# Shaping an antibody against an Oerskovia DUF2188 protein

The surface this antibody covers is a patch of strand, loop and helix on a DUF2188 domain-containing protein from Oerskovia. Acidic side chains lie there alongside aromatic and small nonpolar ones. The binder is an Fv, made of a VH and a VL chain.

Target sequence, possibly one domain of the protein: MDVIETFPEDNIWKNRRQRDAMAFAVFDTRAEAVVAGREVAIREGAEHVVRDLDGTIRERTSYGDDPHVRE

Starting antibody: VH: QVQLVESGGGLVKPGGSLRLSCAASGFTFSIKAMSWVRQAPGKGLEWVGRILAKDDDYTTDYAAPVKGRFTFSRDDSKNTLYLQMSSLKTEDTALYYCTTRRLAGGGGYEGRSYWGQGTLVTVSS VL: DIQMTQSPSSLSASVGDRVTITCRASQSVSNFLNWYQQKPGKAPKFLIYAASNLAGGVPSRFRGSGSGTDFTLTISSLQPEDFATYYCQQDRSSPFTFGQGTKVEIK

Computed backbone of the complex, before any changes:
Amino acid sequence: MDVIETFPEDNIWKNRRQRDAMAFAVFDTRAEAVVAGREVAIREGAEHVVRDLDGTIRERTSYGDDPHVRE
Amino acid sequence: QVQLVESGGGLVKPGGSLRLSCAASGFTFSIKAMSWVRQAPGKGLEWVGRILAKDDDYTTDYAAPVKGRFTFSRDDSKNTLYLQMSSLKTEDTALYYCTTRRLAGGGGYEGRSYWGQGTLVTVSS
Amino acid sequence: DIQMTQSPSSLSASVGDRVTITCRASQSVSNFLNWYQQKPGKAPKFLIYAASNLAGGVPSRFRGSGSGTDFTLTISSLQPEDFATYYCQQDRSSPFTFGQGTKVEIK
């Protein structure tokens, strides 16, 4: 399952795919970054992780596919 | 359609006060950082300051020339940004823009900035 | 405060020319460098953010490069609509200062 990380760095908020070295989005506020990261995670069926400054996970939500999508 | 509309500019004498407003629509105002940028006639752009969102405790930052004289506030229920100016000086004469931006947000979102038309403040004897 | 110095202050060029504008920061801003275009009587328009990312709707003839203290905006083939004033801005550290601008004029 892919992971979308929302985290603060250099007094700015970033969204990154966990496997990538670089953030794909940068925001001026926490709320904006969290909203945008959630939208990506929902669209991709990924996990959304919001981190504090010390790297600890503050929030974790999975948007993975329901394995019972068959009728 | 993002729209920003500044108002409240005018002619004021040195030492005076003026309150600018910026009415916002077409986006979720309450989660966005908002900035003021000014431009003196025939001159370049000058960053005035920024106010963050509620989740950042509405933290403000000001450029040195205006610190202590300008105060930003916002009313999220009215989607309106305010700039209170006091102890105005002739060097504060400028067109004042409110502005915000969206940087690239995964999944194909494009970076964009949004600016109003500006409101003119003239400080003159 | 981080001072941003643009070079040149103005230039004259013909349609089709390659144009290069530089921006120097007084201390490192990493990749926190933006470029704006402004035409007379209009609000500024976002061109480049994070040193090299094109803003939405910006033609591919615009290219940003650099990191740290030295940055470049390049227009690979100048078009009539590109005659404007260009500003760099750092957003690494408050205050988020602009350069003084570079006016690009038609020859």

All structures here are models, and the effects on binding are estimates that no experiment has tested. Numbering runs sequentially along each chain rather than following an antibody scheme. Each step is compared with the baseline, the best design up to that point.

## 1. VH K32Y + D55E + L103P

What follows from changing a residue in each VH binding loop?

Predicted binding is much weaker, and the baseline stays. Originally, VH K32 forms a salt bridge with target E32, VH D55 rests against target A31, and VH L103 against target V26. The variant has no reliable bound model. Losing the lysine's charge or constraining CDR-H3 with proline could each be costly.

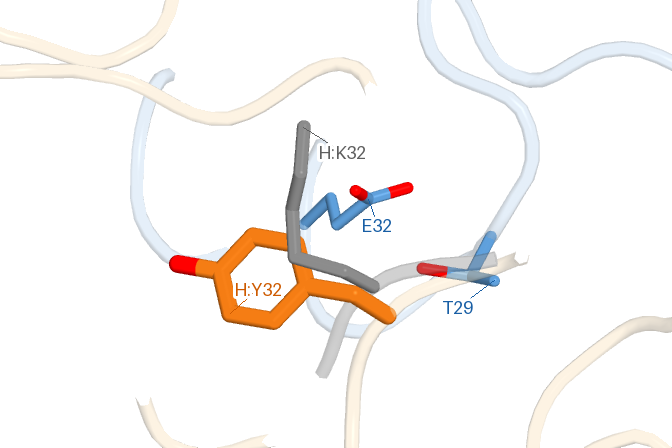
VH K32Y is shown near target T29 and E32, with the old side chain gray, the new one orange and target residues blue. These views use one predicted model apiece and draw its polar contacts as dashes; the text counts only contacts that most of the models share.

## 2. VH K32H + R102N + A104L

How does histidine fare in CDR-H1, alongside two CDR-H3 changes?

The set is predicted to weaken binding and is dropped. Its placement on the target is uncertain. Histidine, shorter than lysine and mostly neutral, is probably a poor partner for target E32. VH R102 has no steady contact to lose, while VH A104 only grazes target F24, A25 and V26, where leucine may not fit.

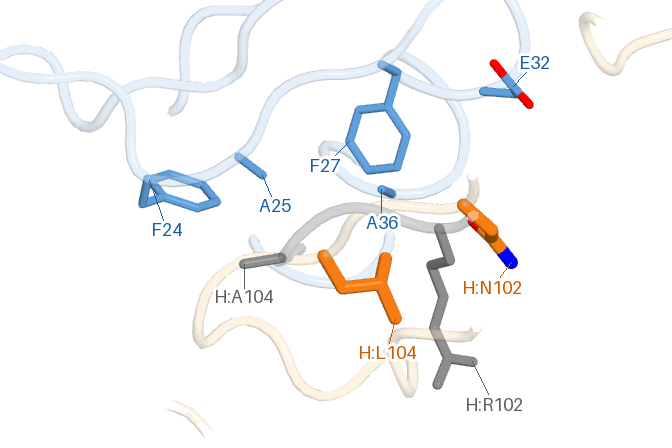
VH A104L and R102N appear with target F24, A25, F27, E32 and A36.

## 3. VH D55E + R101K and VL F32Q

Can two charge-preserving swaps accompany a polar replacement in CDR-L1?

Together they are predicted to weaken binding sharply, and no dependable pose emerges. In the baseline, which stands, VH R101 pairs with target D28 and VL F32 lies against target D10. Lysine keeps arginine's charge but lacks its reach and branched hydrogen-bonding tip. That may matter, though glutamate's extra length or the lost aromatic ring could too.

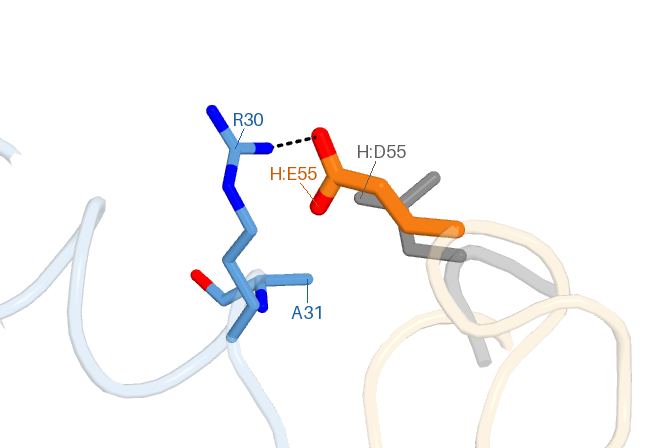
VH D55E is drawn beside target R30 and A31.

## 4. VH A53L + L103H

What happens with a larger residue in CDR-H2 and a more polar one in CDR-H3?

Predicted binding falls a long way, so neither is kept. VH A53 sits against target T29, possibly with little room to grow, and histidine seems less suited than leucine to nonpolar target V26. Without a trustworthy model of the variant complex, both explanations are tentative.

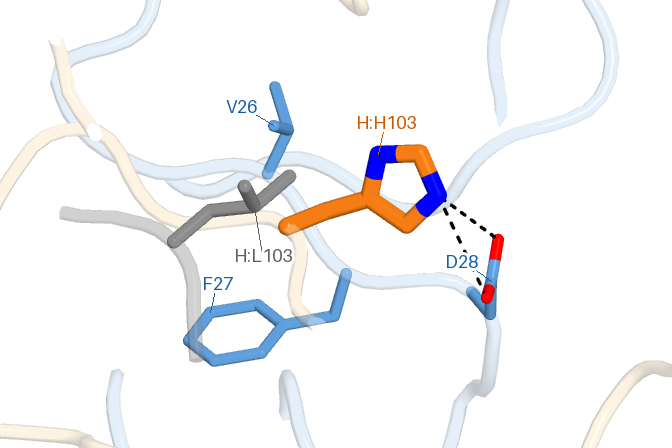
VH L103H is seen with target V26, F27 and D28.

## 5. VH L103F + G106N

What do two larger side chains in CDR-H3 do?

Predicted binding is about the same, and the baseline stays. VH F103 keeps the contact with target V26 and reaches F27. VH G106 only brushes target F24 and A25, whereas asparagine settles against F24 and V40. Touching more of the target does not necessarily improve a design.

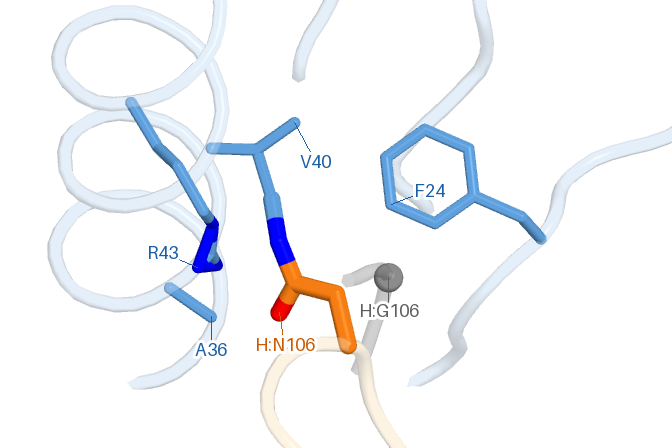
VH G106N is shown among target F24, A36, V40 and R43.

## 6. VH D55T + L103M

How do threonine in CDR-H2 and methionine in CDR-H3 compare with the originals?

This pair is predicted to strengthen binding and becomes the baseline. Where aspartate simply rests on target A31, VH T55 fits against both R30 and A31 and hydrogen-bonds to the A31 backbone. A small hydroxyl-bearing side chain plausibly suits this spot at the start of the helix. VH M103 preserves the nonpolar contact with target V26. The new bond is an attractive explanation, but neither change is tested alone.

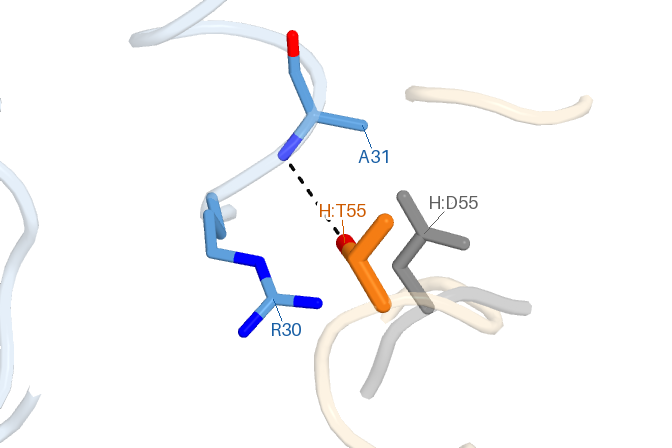
VH D55T appears next to target R30 and A31.

## 7. VH E110I and VL F96W

Does it matter if CDR-H3 loses an acid while CDR-L3 gains a larger ring?

Predicted binding hardly moves, and neither change is adopted here. VH position 110 has no steady target contact as either glutamate or isoleucine. VL W96 just reaches target D28, which phenylalanine does not, but so light a touch apparently adds little.

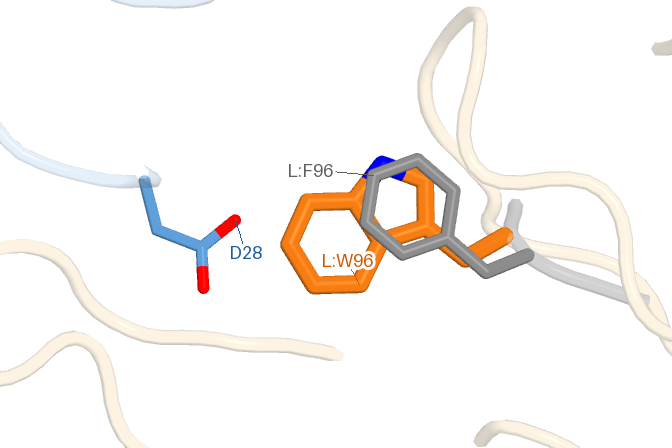
VL F96W is drawn with target D28.

## 8. VH G107R and VL F96W

What if the same tryptophan comes with an arginine in CDR-H3?

There is no appreciable change in predicted binding, so the baseline holds. VH G107 skims target F24 and R43. Arginine lies against R43, bringing like charges together, and repulsion may offset the added contact. VL W96 again grazes target D28.

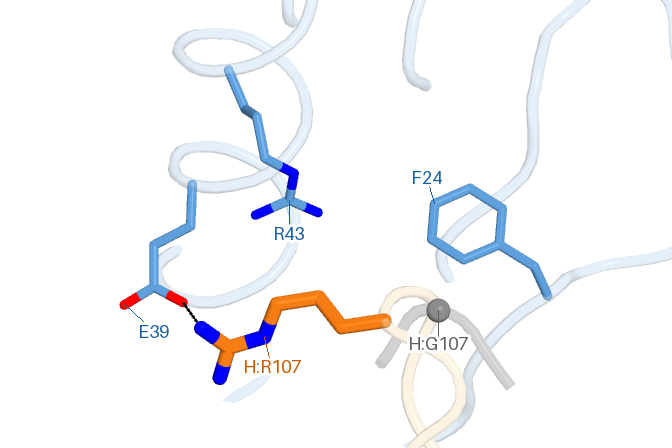
VH G107R is shown with target F24, E39 and R43.

## 9. VH R50Q + D56F + G106R

What comes of removing two charges from CDR-H2 and adding one to CDR-H3?

Much weaker binding is predicted, with no credible pose, and the set is discarded. In the baseline, VH D56 hydrogen-bonds to target W13 and the R30 backbone while resting on T29. Phenylalanine's ring cannot replace those bonds. VH G106 makes a backbone hydrogen bond with target F24 that arginine might disturb. VH R50 has no steady target contact, though it could support the loops.

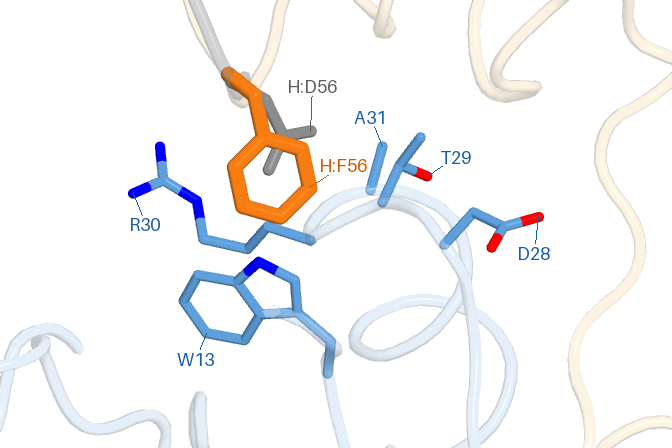
VH D56F is shown near target W13, D28, T29, R30 and A31, with the variant overlaid on the earlier design's pose.

## 10. VH T55W + R101H

How do ring-shaped side chains fare at these CDR-H2 and CDR-H3 positions?

They are predicted to weaken binding and are not retained. VH W55 covers target R30, A31 and V34 but loses the backbone hydrogen bond to A31, and neighboring VH D56 loses its bond to target W13. VH H101 hydrogen-bonds to target D28, while the salt bridge passes to VH R102. The extra surface and substitute bridge apparently do not make up for the original polar arrangement.

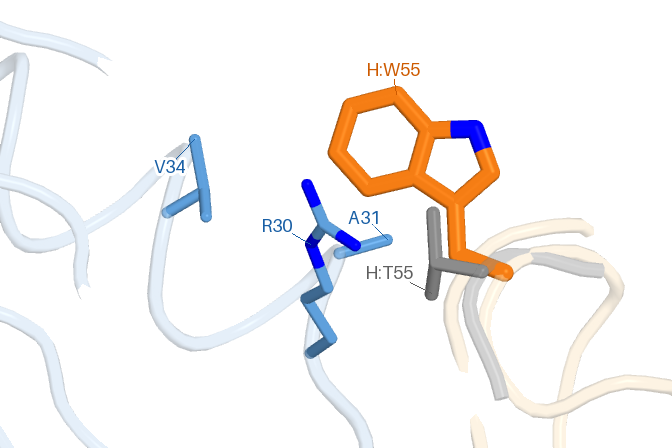
VH T55W appears with target R30, A31 and V34.

## 11. VH R50K + D56P

What is the effect of placing lysine and proline in CDR-H2?

Predicted binding is far weaker, leaving the baseline in place. No bound arrangement can be trusted. Proline lacks the carboxylate that VH D56 offers to target W13 and the R30 backbone, and it may reshape the loop. The milder-looking VH R50K cannot be ruled out as a contributor.

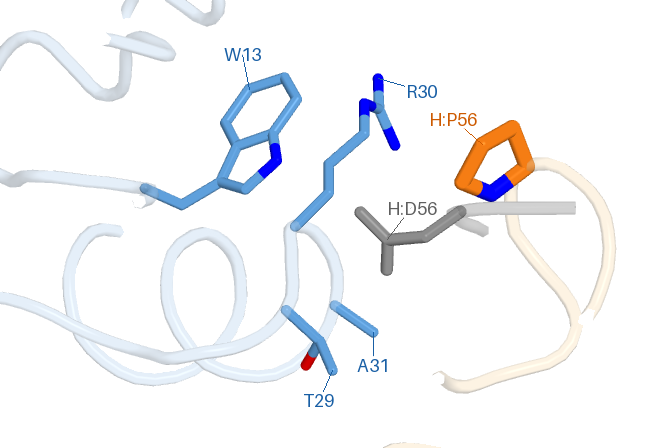
VH D56P is seen beside target W13, T29, R30 and A31.

## 12. VH G107R and VL D91T + F96W

What happens when the changes from step 8 are joined by a threonine in CDR-L3?

Predicted binding is stronger, and all three enter the baseline. Since VL D91T is the only difference from step 8, it makes the difference in this combination. Yet neither aspartate nor threonine steadily touches the target. VH R107 now has no steady contact either, even with target R43, and VL W96 still only brushes target D28. The contacts do not explain the gain. Removing a negative charge near an acidic target, or shifting the loops, might.

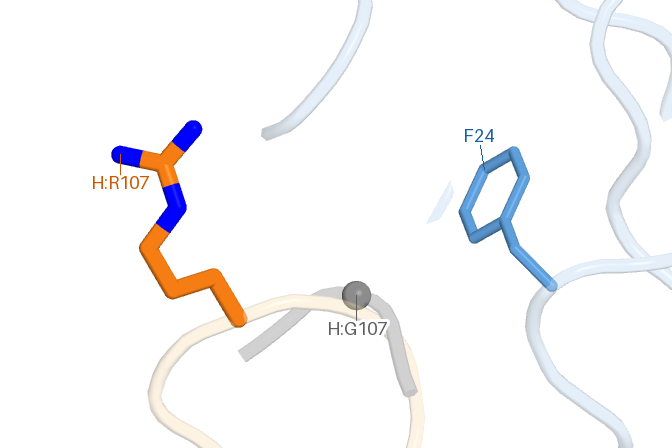
VH G107R is drawn with target F24.

## 13. VH R101I + G105A and VL R92L

How does the design respond to three nonpolar replacements in CDR-H3 and CDR-L3?

They are predicted to weaken binding greatly and are set aside. The salt bridges from VH R101 to target D28 and from VL R92 to target D10 both disappear. VH A105, like glycine, only skims the strand around target A25. VH M103 moves from target V26 to I12 and D28, and VH R102 pairs with target E32. This rearrangement seems a poor substitute for the lost charge pairs.

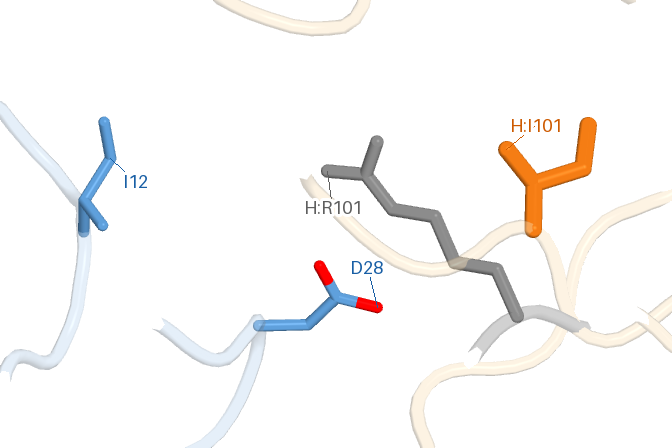
VH R101I is shown near target I12 and D28.

## 14. VH G106V and VL F32L

What do branched aliphatic side chains do in CDR-H3 and CDR-L1?

Binding is predicted to weaken, so the baseline is unchanged. In this baseline, VL F32 rests on target I12 and VH G106 lightly touches target F24. Neither replacement keeps a steady contact. Leucine may lack the ring's reach, and valine's branching may restrict the loop, whereas the asparagine pairing in step 5 is tolerated.

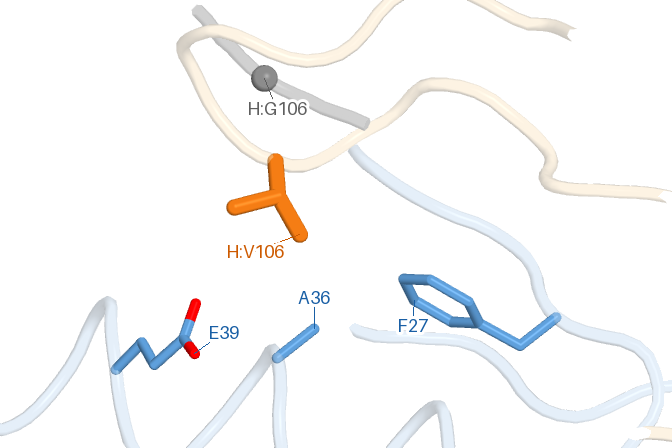
VH G106V appears with target F27, A36 and E39, with the old binder overlaid on the new pose.

## 15. VH D56M and VL F32Q

What follows when a CDR-H2 position turns nonpolar and a CDR-L1 position turns polar?

Predicted binding drops steeply, and both changes are rejected. VH M56 lies against target W13 and T29 without aspartate's hydrogen bonds, and VH T55 loses touch with target R30. VL Q32 merely grazes target D10 and I12. VH M103 gains contact with target I12 and VL R92 a backbone hydrogen bond to target N11, but these apparently fall well short of compensating.

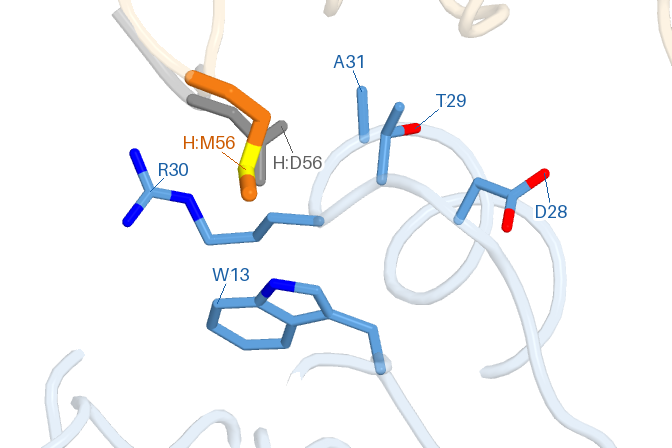
VH D56M is drawn among target W13, D28, T29, R30 and A31.

## 16. VH D56Y + M103L and VL F32W

How do two large aromatics fare with leucine restored in CDR-H3?

The combination is predicted to weaken binding severely and is not kept. It yields no reliable pose. Tyrosine can hydrogen-bond, but its hydroxyl probably sits too far out to mimic VH D56, and VL W32 may be too bulky beside target I12. Leucine already contacts target V26 in the starting design, making it a less likely cause.

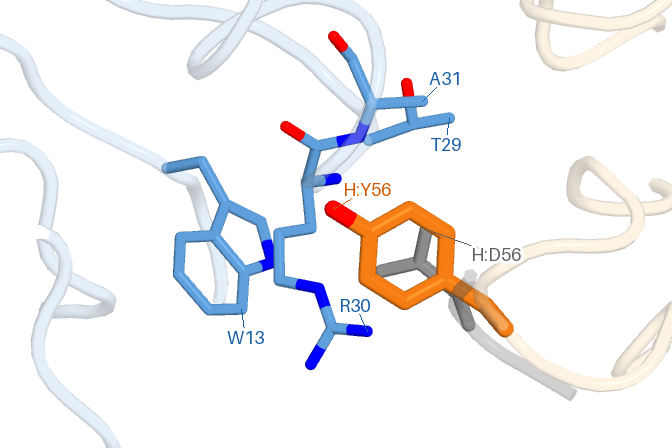
VH D56Y is shown near target W13, T29, R30 and A31, with the variant overlaid on the earlier design's pose.

## The resulting design

The best design comes from step 12 and carries VH D55T + L103M + G107R and VL D91T + F96W. Its predicted binding is much stronger than that of the starting antibody, with moderate confidence in the modeled interface.

Its sequences are: VH: QVQLVESGGGLVKPGGSLRLSCAASGFTFSIKAMSWVRQAPGKGLEWVGRILAKTDDYTTDYAAPVKGRFTFSRDDSKNTLYLQMSSLKTEDTALYYCTTRRMAGGRGYEGRSYWGQGTLVTVSS VL: DIQMTQSPSSLSASVGDRVTITCRASQSVSNFLNWYQQKPGKAPKFLIYAASNLAGGVPSRFRGSGSGTDFTLTISSLQPEDFATYYCQQTRSSPWTFGQGTKVEIK

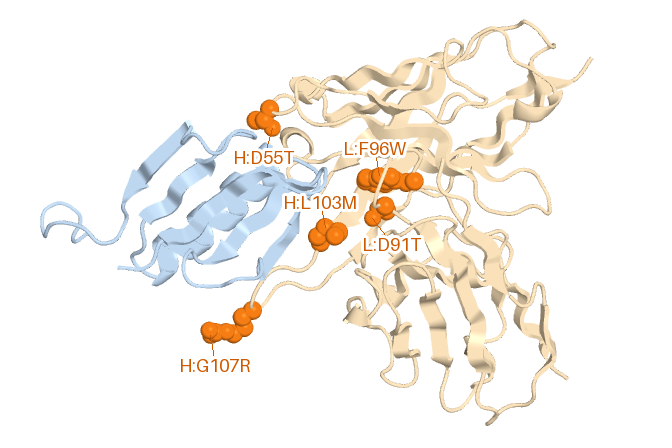
The whole final complex has the target in pale blue, the binder in pale orange, and side chains that differ from the start as orange spheres.

## What this target wants

The predictions favor positive side chains facing the target's acids: VH K32 at target E32, VH R101 at target D28, and VL R92 at target D10.

Where the target's loop enters the helix, they favor compact residues. VH T55 hydrogen-bonds to the target A31 backbone, and VH D56 to target W13 and the R30 backbone. VH A33 and A53 fit against target D28 and T29, respectively, while VH I31 bonds to T29 through its backbone and rests on target A31 and E32.

Nonpolar contacts complete the interface, with methionine at VH 103 against target V26 and phenylalanine at VL 32 against target I12. Threonine is favored over aspartate at VL 91, at least alongside VH R107 and VL W96, despite making no steady contact.

The models argue against replacing VH K32, D56 or R101 or VL F32, and against trading the CDR-H2 hydrogen bonds for bulk. Every variant that does so has weaker predicted binding, although each carries several changes, so no single residue's share is established.